# Side-chain edits at a nanobody interface with a fungal ferroxidase

A tryptophan on a strand of the target, a ferroxidase from Physalacriaceae, marked the site examined here, with other aromatic and charged side chains around it. The binder was a 119-residue nanobody (VHH). All structures and binding outcomes described below came from computation, and none was measured.

Target sequence, possibly a single domain of the protein: MLQGISSLSISRPFSTQPPPRYYGNSKTPPPQWIHRGDLAPDRYHEVSDHAMEALLDQLENLLDSEAQSNPDYEVEYSSGVLTLKLGEHGTYVINKQPPNKQIWLSSPQSGPKRYDYSEFDNKWWYWRDEKTLSDLLNEELQVILGKKPGIAL

Starting nanobody sequence: QLQLVESGGGLVQPGGSLRLSCEASGFSFSISVMYWYRQAPGKQRELVAFIKGPGEAAYADSVKGRFTISRDNAKNTVYLQMNSLRPEDTAIYYCAKFDYEDDELVMYWGKGTPVTVSS

Modelled complex:
Amino acid sequence: MLQGISSLSISRPFSTQPPPRYYGNSKTPPPQWIHRGDLAPDRYHEVSDHAMEALLDQLENLLDSEAQSNPDYEVEYSSGVLTLKLGEHGTYVINKQPPNKQIWLSSPQSGPKRYDYSEFDNKWWYWRDEKTLSDLLNEELQVILGKKPGIAL
Amino acid sequence: QLQLVESGGGLVQPGGSLRLSCEASGFSFSISVMYWYRQAPGKQRELVAFIKGPGEAAYADSVKGRFTISRDNAKNTVYLQMNSLRPEDTAIYYCAKFDYEDDELVMYWGKGTPVTVSS
Repeated sequence: MLQGISSLSISRPFSTQPPPRYYGNSKTPPPQWIHRGDLAPDRYHEVSDHAMEALLDQLENLLDSEAQSNPDYEVEYSSGVLTLKLGEHGTYVINKQPPNKQIWLSSPQSGPKRYDYSEFDNKWWYWRDEKTLSDLLNEELQVILGKKPGIAL
Repeated sequence: QLQLVESGGGLVQPGGSLRLSCEASGFSFSISVMYWYRQAPGKQRELVAFIKGPGEAAYADSVKGRFTISRDNAKNTVYLQMNSLRPEDTAIYYCAKFDYEDDELVMYWGKGTPVTVSS
């Protein structure tokens, strides 16, 4: 059921007070982090389909430029799941995750990432490492391909 | 220990300029996203701008073209240059940073620096 079955999914909650989320001179609750909004289902599909379709187009163009050097590289997109096969470097899987209003990524280099959409800058963010989906792909593909991929989502 | 210390606020006439600074310590500043928020009297805090570690920035629509966020990673300092100030920019301005603690997002704030735009 849960991806990567973590200790969180099977533990009885040991009720402890969470650490303080407010650090300041006011007793009001801290404001919510503005990047993490609650998306309506139609808005989620609008922004996620746009991102996945743009990613597919950009990766197809990138792989066309790699065809001579790396003819076995390929990208496919079907039913909300994008698969980028990079031979001996492994396979990226990038998929819509509608129940969470997220885009999930499995990197053969750095493992799983779960991106939230920010209406503030219209980017997909993984808040744990403070990088966007574009940041992750550009950084890792530049190492693999030896050139700047120019992913812009 | 994480600390954020804002400075540079004050009283300024409409159309004037101020430069806010935030000195940061206790975390890996150069790879962190840094934020400026503001809170006007009787209103909720709102995001004004942020800047990524390498320097890419974003702004609220209400301040685009008038405010510029920047950072100096060698000094662990983030700046907010505020030009063409308006009375509606009157607020306490806060430097902020978020982190993950026990699988929860938390936001850390400085003490704030007050900005008053008035004739």

Residues are numbered sequentially along each chain, without an antibody numbering scheme. In the starting model, that tryptophan, target W125, lay against binder V33, F50 and K52. Target F120 met the nanobody's framework and CDR2, while target W127 and R128 met CDR3. A script chose the edits, and each candidate was built on and compared with the current lead, initially the starting design.

## 1. K52W+L105R

Binder K52, in CDR2, lay against target W125 and formed a salt bridge with target D135, while L105, in CDR3, touched target W127. The candidate underperformed severely in silico and was set aside.

In a shifted pose, W52 contacted target K123 and W125. R105 touched target P30 and W127, hydrogen-bonded to the I34 backbone and paired with D116. These gains may not have offset the lost D135 salt bridge, although the edits were not separated.

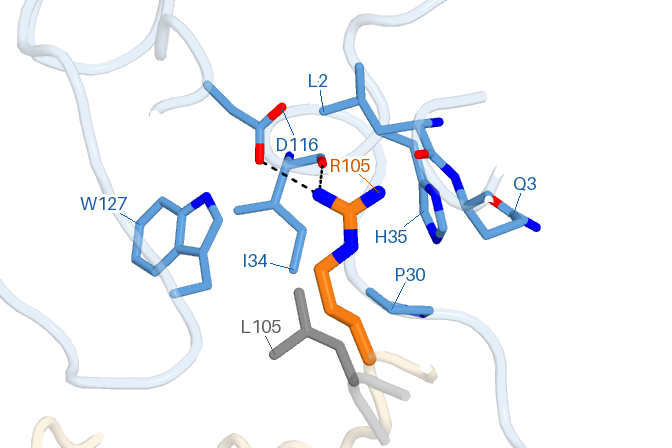
Binder L105R near target P30, I34, D116 and W127, with the old binder laid onto the new pose, the old side chain gray, the new one orange and target residues blue. The close-ups each come from a single predicted structure, whose polar contacts are dashed; some don't hold up in repeat predictions, and the text doesn't count them.

## 2. K52V+L105Y

Valine replaced the binder lysine that engaged target W125 and D135, and tyrosine replaced the leucine beside target W127. Predicted binding was weaker, so the current lead stood.

The pose moved, with Y105 against target P30 and W127 and V52 only grazing target W125. Valine is short and uncharged, so the loss plausibly reflected lysine's missing reach and charge, though Y105 may have contributed.

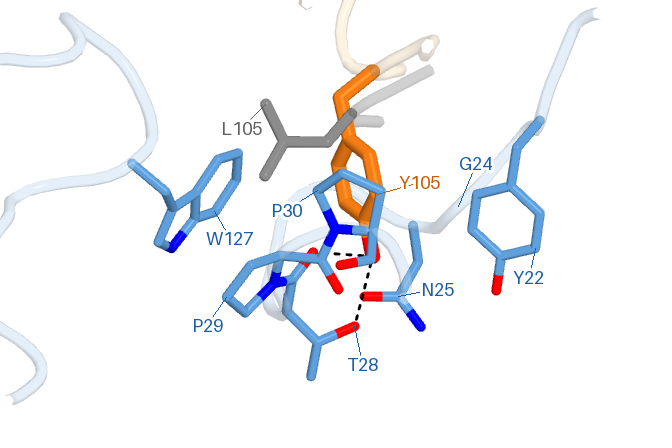
Binder L105Y near target P29, P30 and W127, with the old binder laid onto the new pose.

## 3. P54D

Binder P54, in CDR2, had no persistent contact with the target. Its replacement by aspartate was predicted to be beneficial, and this candidate became the current lead.

D54 likewise found no lasting partner, and the backbone hydrogen bond from binder V33 to target E130 disappeared. The contacts did not explain the gain. Releasing proline's constraint on the loop backbone was one possible cause.

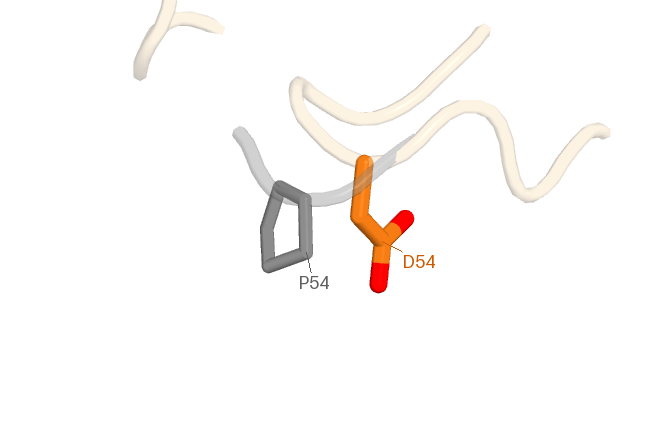
Binder P54D, with no target residue close enough to be drawn.

## 4. F50V

The ring of binder F50, in CDR2, spanned target F120, D121 and W125. With valine there, the modelled interface deteriorated, and the edit was dropped.

V50 reached only target F120, and the altered pose brought binder K52 near the like charge of target K123. A small branched side chain apparently could not cover this patch as a broad ring did.

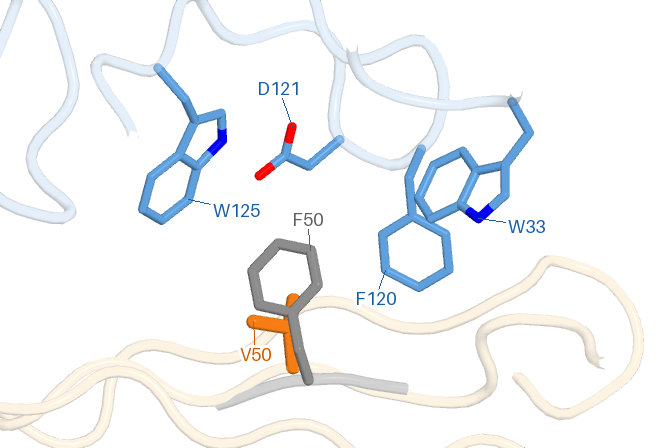
Binder F50V with target W33, F120, D121 and W125.

## 5. V33H+Y108Q

Binder V33, in CDR1, touched target W125 and E130, and Y108, in CDR3, rested against target K27. The pair of edits was predicted to be strongly deleterious and was not kept.

H33 retained both neighbours and hydrogen-bonded to the target E130 backbone, whereas Q108 merely brushed target S26. The pose shifted, and binder L4 lost its backbone hydrogen bond to target N25. Extra bulk at 33, lost aromatic packing at 108, or both could have been responsible.

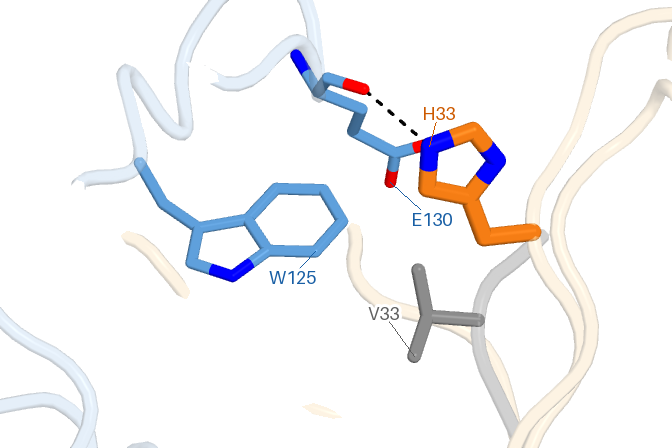
Binder V33H with target W125 and E130.

## 6. V33H+Y35A

Both edits fell in CDR1, where V33 contacted target W125 and E130, and Y35 touched target W33 and hydrogen-bonded to target E130. The candidate underperformed by a wide margin in silico, leaving the current lead in place.

The nanobody could not be placed reliably, so no new contacts could be assigned. Removing the tyrosine's ring and hydroxyl while enlarging a nearby residue may have spoiled the fit around target E130.

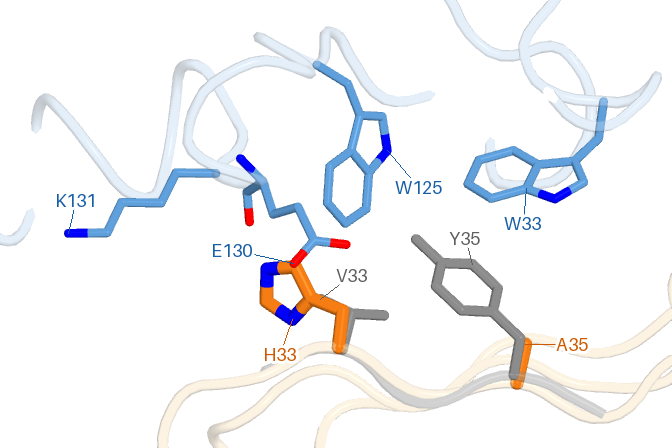
Binder V33H+Y35A laid onto the earlier design's pose, near target W33, W125 and E130.

## 7. F98L+D99A

In CDR3, F98 contacted target P30, P31, I34 and W127, while D99 had no stable target partner. Predicted binding was much stronger, and both edits joined P54D in the current lead.

L98 kept target I34 and W127, gave up the prolines and reached E130. Binder D103 lost its salt bridge with target R128. Leucine may have fitted this space better than a rigid ring, or removing the aspartate may have favored the loop's bound shape. Neither edit was tested alone.

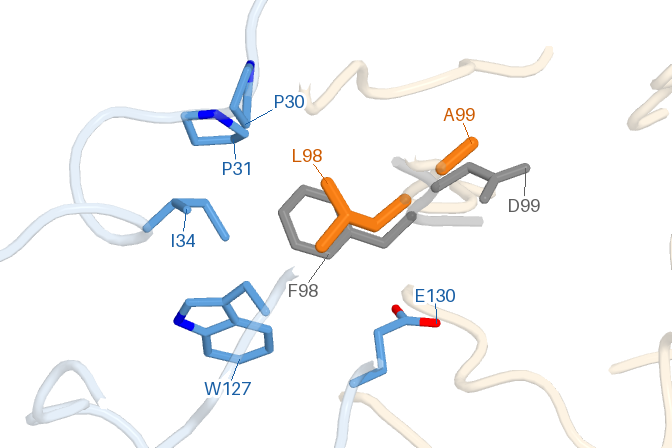
Binder F98L+D99A with target P30, P31, I34, W127 and E130.

## 8. L98Y+M107E

Binder L98 sat among target I34, W127 and E130. M107, also in CDR3, touched target P31 and shared a backbone-to-backbone hydrogen bond with target T28. The modelled interface deteriorated sharply, and neither edit was retained.

In the displaced pose, Y98 only skimmed target P31, W33 and E130, and E107 stayed on target P31 without the T28 bond. A bulky phenol at 98 and a charge beside the nonpolar proline were both plausible liabilities.

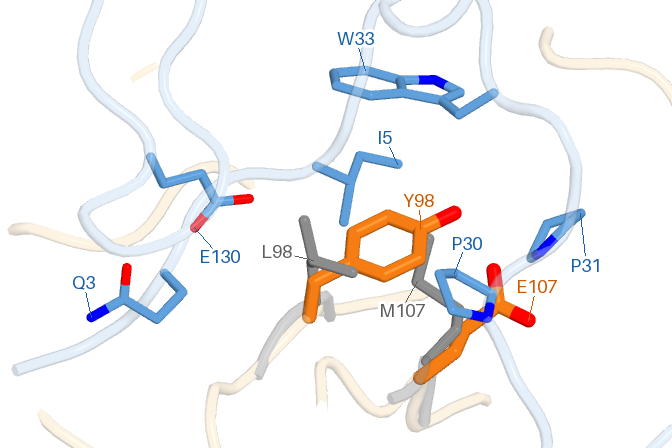
Binder L98Y+M107E near target P31, W33 and E130, with the old binder laid onto the new pose.

## 9. F50H+M107D

Binder F50 covered target F120, D121 and W125, and M107 engaged target T28 and P31. This combination was predicted to be deleterious and was discarded.

H50 touched target F120 and hydrogen-bonded to D121 but left W125. D107 bonded to target T28 but left P31. As the pose moved, binder Y35 and L98 also lost contact with target E130. The new polar bonds seemed a poor exchange for nonpolar packing.

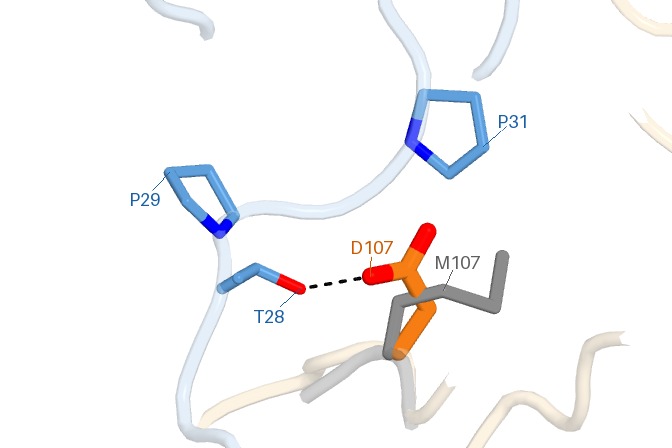
Binder M107D near target T28, P29 and P31, with the old binder laid onto the new pose.

## 10. K52F

This single edit put phenylalanine in place of the binder lysine that lay along target W125 and paired with target D135. Predicted binding was far weaker, and lysine was retained.

No dependable pose emerged. Lysine offers both a hydrocarbon stem for an aromatic neighbour and a charged tip for an acid, and the result suggested that nonpolar surface alone was insufficient here.

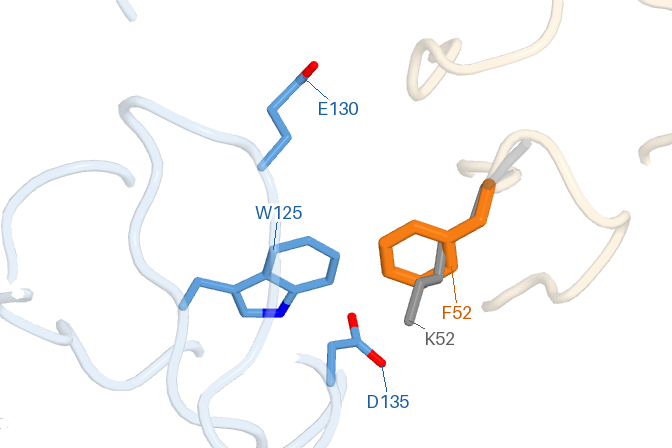
Binder K52F laid onto the earlier design's pose, near target W125, E130 and D135.

## 11. Y100V+M107F

Binder Y100, in CDR3, leaned on and hydrogen-bonded to target R128, while M107 met target T28 and P31. Together the edits were predicted to be neutral, so the current lead was unchanged.

V100 still touched target R128, whose polar partner became binder D103. F107 preserved the backbone bond to target T28 and contacted P31 and I34. Both positions appeared to tolerate these nonpolar residues, although opposing effects could have cancelled.

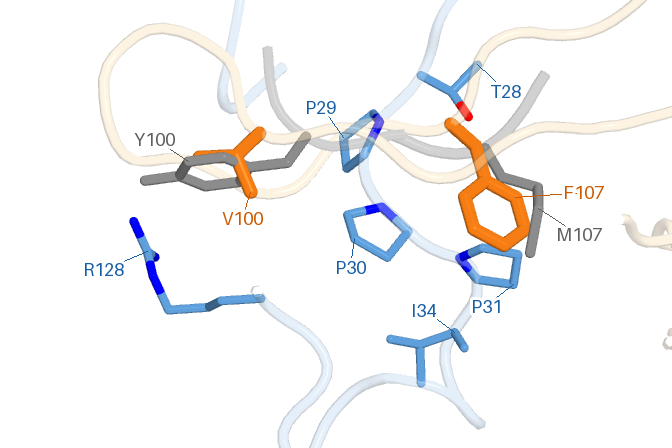
Binder Y100V+M107F with target T28, P31, I34 and R128.

## 12. V33I+Y108R

In the current lead, V33 touched target E130 and Y108 lay against target K27. The candidate underperformed in silico and was not carried forward.

I33 added contact with target W125, but the pose shifted and binder F50 lost target D121. R108 hydrogen-bonded to the target N25 backbone while placing its positive charge against K27. Repulsion there, or crowding at 33, may have outweighed the gains.

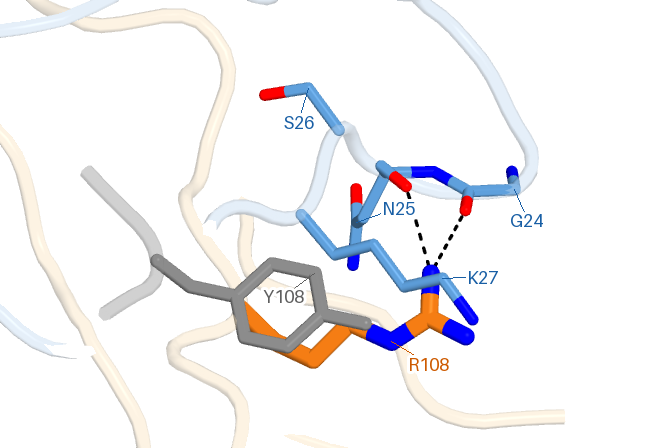
Binder Y108R with target G24, N25, S26 and K27.

## 13. L98R+L105E

Charged residues replaced two CDR3 leucines: L98, against target I34, W127 and E130, and L105, against target P30 and W127. Predicted binding weakened, and both leucines stayed.

R98 formed a salt bridge with target E130 and both touched W127 and bonded to its backbone. E105 kept target P30 and paired with R36. However, 98 no longer reached target I34, nor 105 target W127. The salt bridges probably failed to repay the lost packing and the cost of removing water from the charges.

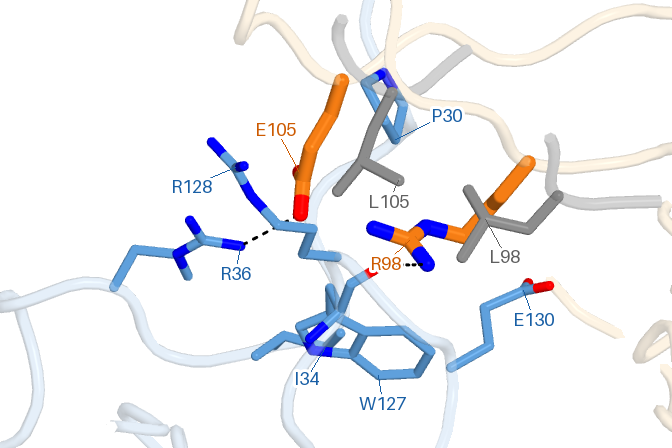
Binder L98R+L105E with target P30, I34, R36, W127 and E130.

## 14. K97Y+Y108W

Binder K97, in CDR3, formed a salt bridge with target E130, and Y108 contacted target K27. The modelled interface deteriorated, and the current lead held.

In the shifted pose, W108 spread across target N25, S26 and K27, while Y97 made no sustained contact. Loss of the E130 charge pair was a likely cause, though the tryptophan's own effect remained unresolved.

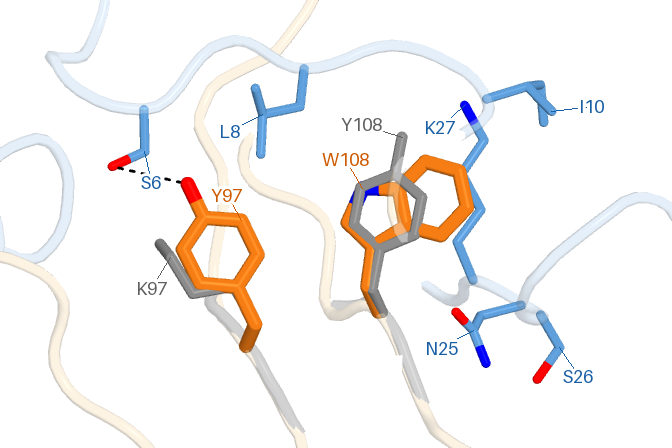
Binder K97Y+Y108W near target N25, S26 and K27, with the old binder laid onto the new pose.

## 15. K52Y+L98H

Binder K52 engaged target W125 and D135, and L98 contacted target I34, W127 and E130. Introducing rings at both positions was predicted to be highly deleterious, and the candidate was set aside.

The complex was too uncertain for contacts to be read. The outcome was consistent with a need for lysine's charge at 52, and the polar histidine at 98 may have added to the loss.

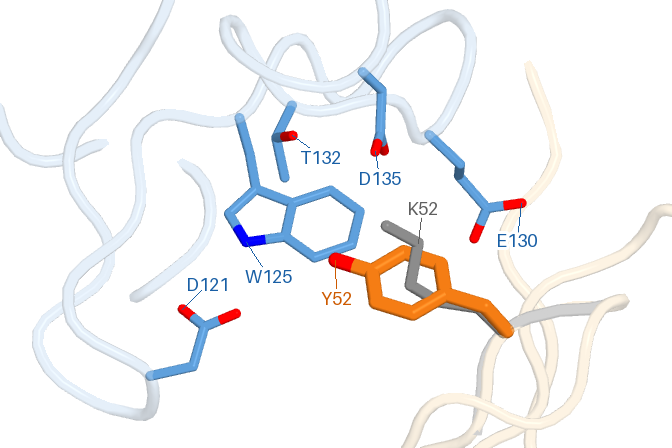
Binder K52Y laid onto the earlier design's pose, near target D121, W125 and D135.

## 16. E56D+M107H

Binder E56, in CDR2, formed a salt bridge with target K123, while M107 met target T28 and P31. Predicted binding was much weaker, so neither edit was adopted.

D56 had no lasting contact, perhaps because aspartate is one methylene shorter. H107 remained on target P31, but its backbone bond moved from T28 to G24. Binder Y35 and L98 lost their contacts with target E130, suggesting a broad rearrangement that either edit could have triggered.

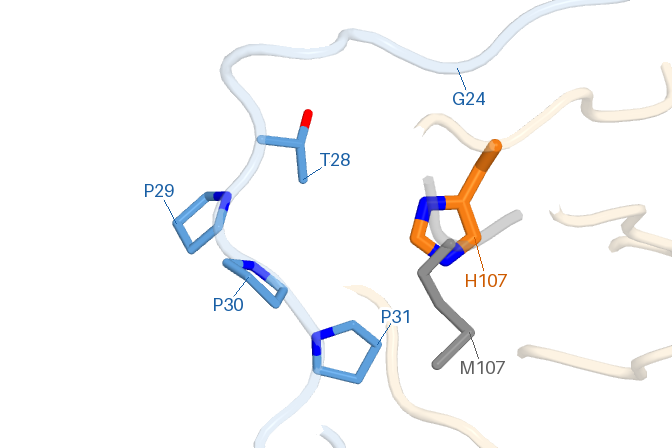
Binder M107H with target G24, T28 and P31.

## 17. V33I+L98V

These edits enlarged binder V33, beside target E130, and shortened L98, among target I34, W127 and E130. In silico, the candidate underperformed heavily and was dropped.

I33 touched target W125 and E130, but V98 retained only a glancing contact with target E130, to which binder Y35 no longer hydrogen-bonded. Valine probably lacked the reach needed at 98, although I33 had also appeared in an earlier underperforming candidate.

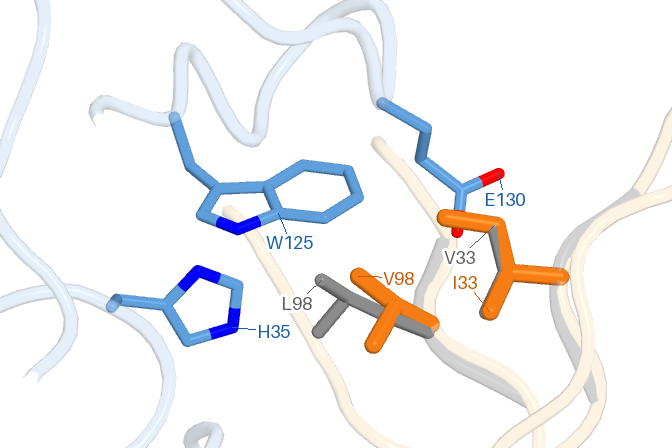
Binder V33I+L98V near target H35, W125 and E130, with the old binder laid onto the new pose.

## 18. Y59A

Binder Y59, in CDR2, made only marginal contact with target F120. Predicted binding was essentially unchanged with alanine, and the current lead was kept.

A59 brushed the same residue, and binder E56 came near the like charge of target D135. The tyrosine ring apparently contributed little to the interface.

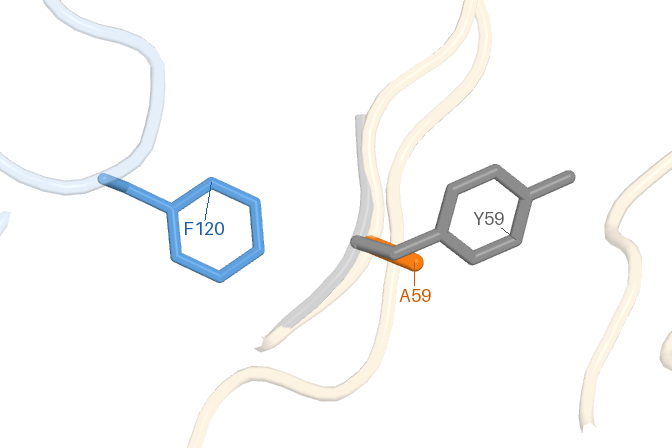
Binder Y59A near target F120, with the old binder laid onto the new pose.

## Final design

The best design of the series was candidate 7, carrying P54D+F98L+D99A. It far outperformed the starting nanobody in silico, and its interface was predicted with confidence.

Final nanobody sequence: QLQLVESGGGLVQPGGSLRLSCEASGFSFSISVMYWYRQAPGKQRELVAFIKGDGEAAYADSVKGRFTISRDNAKNTVYLQMNSLRPEDTAIYYCAKLAYEDDELVMYWGKGTPVTVSS

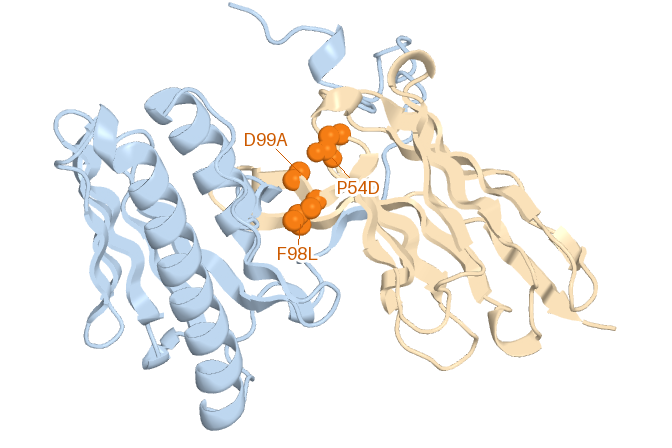
The whole final complex, with the target pale blue, the binder pale orange and the side chains that differ from the start shown as orange spheres.

## What the predictions favored

The predictions favored nonpolar cover for the target's aromatic residues and prolines. A phenyl ring at binder 50 spanned target F120 and W125, with binder L47, A58 and A60 also meeting F120. Leucines at 98 and 105 covered target W127, and framework Y37 met target P31 and W33. At 107, methionine or phenylalanine suited target P31, while backbone bonds from binder L4, M107 and W109 held the target stretch from N25 to T28.

The favored charges had both a partner and the length to reach it. Lysine at binder 52, facing target D135, had the clearest support. Evidence from paired edits also favored keeping binder K97 and Y35 against target E130, E56 against target K123, a small valine at 33 and tyrosine at 108. Binder D54 and A99 belonged to the best design without steady target contacts, while 59 and, less certainly, 100 tolerated smaller residues.

The models argued against replacing binder K52 or shrinking F50. With less certainty, because the edits came in pairs, they also disfavored shorter, aromatic or charged residues at 98, charges at 105, and acids or histidine at 107. Added hydrogen bonds and salt bridges did not improve predicted binding when existing packing was lost along the way.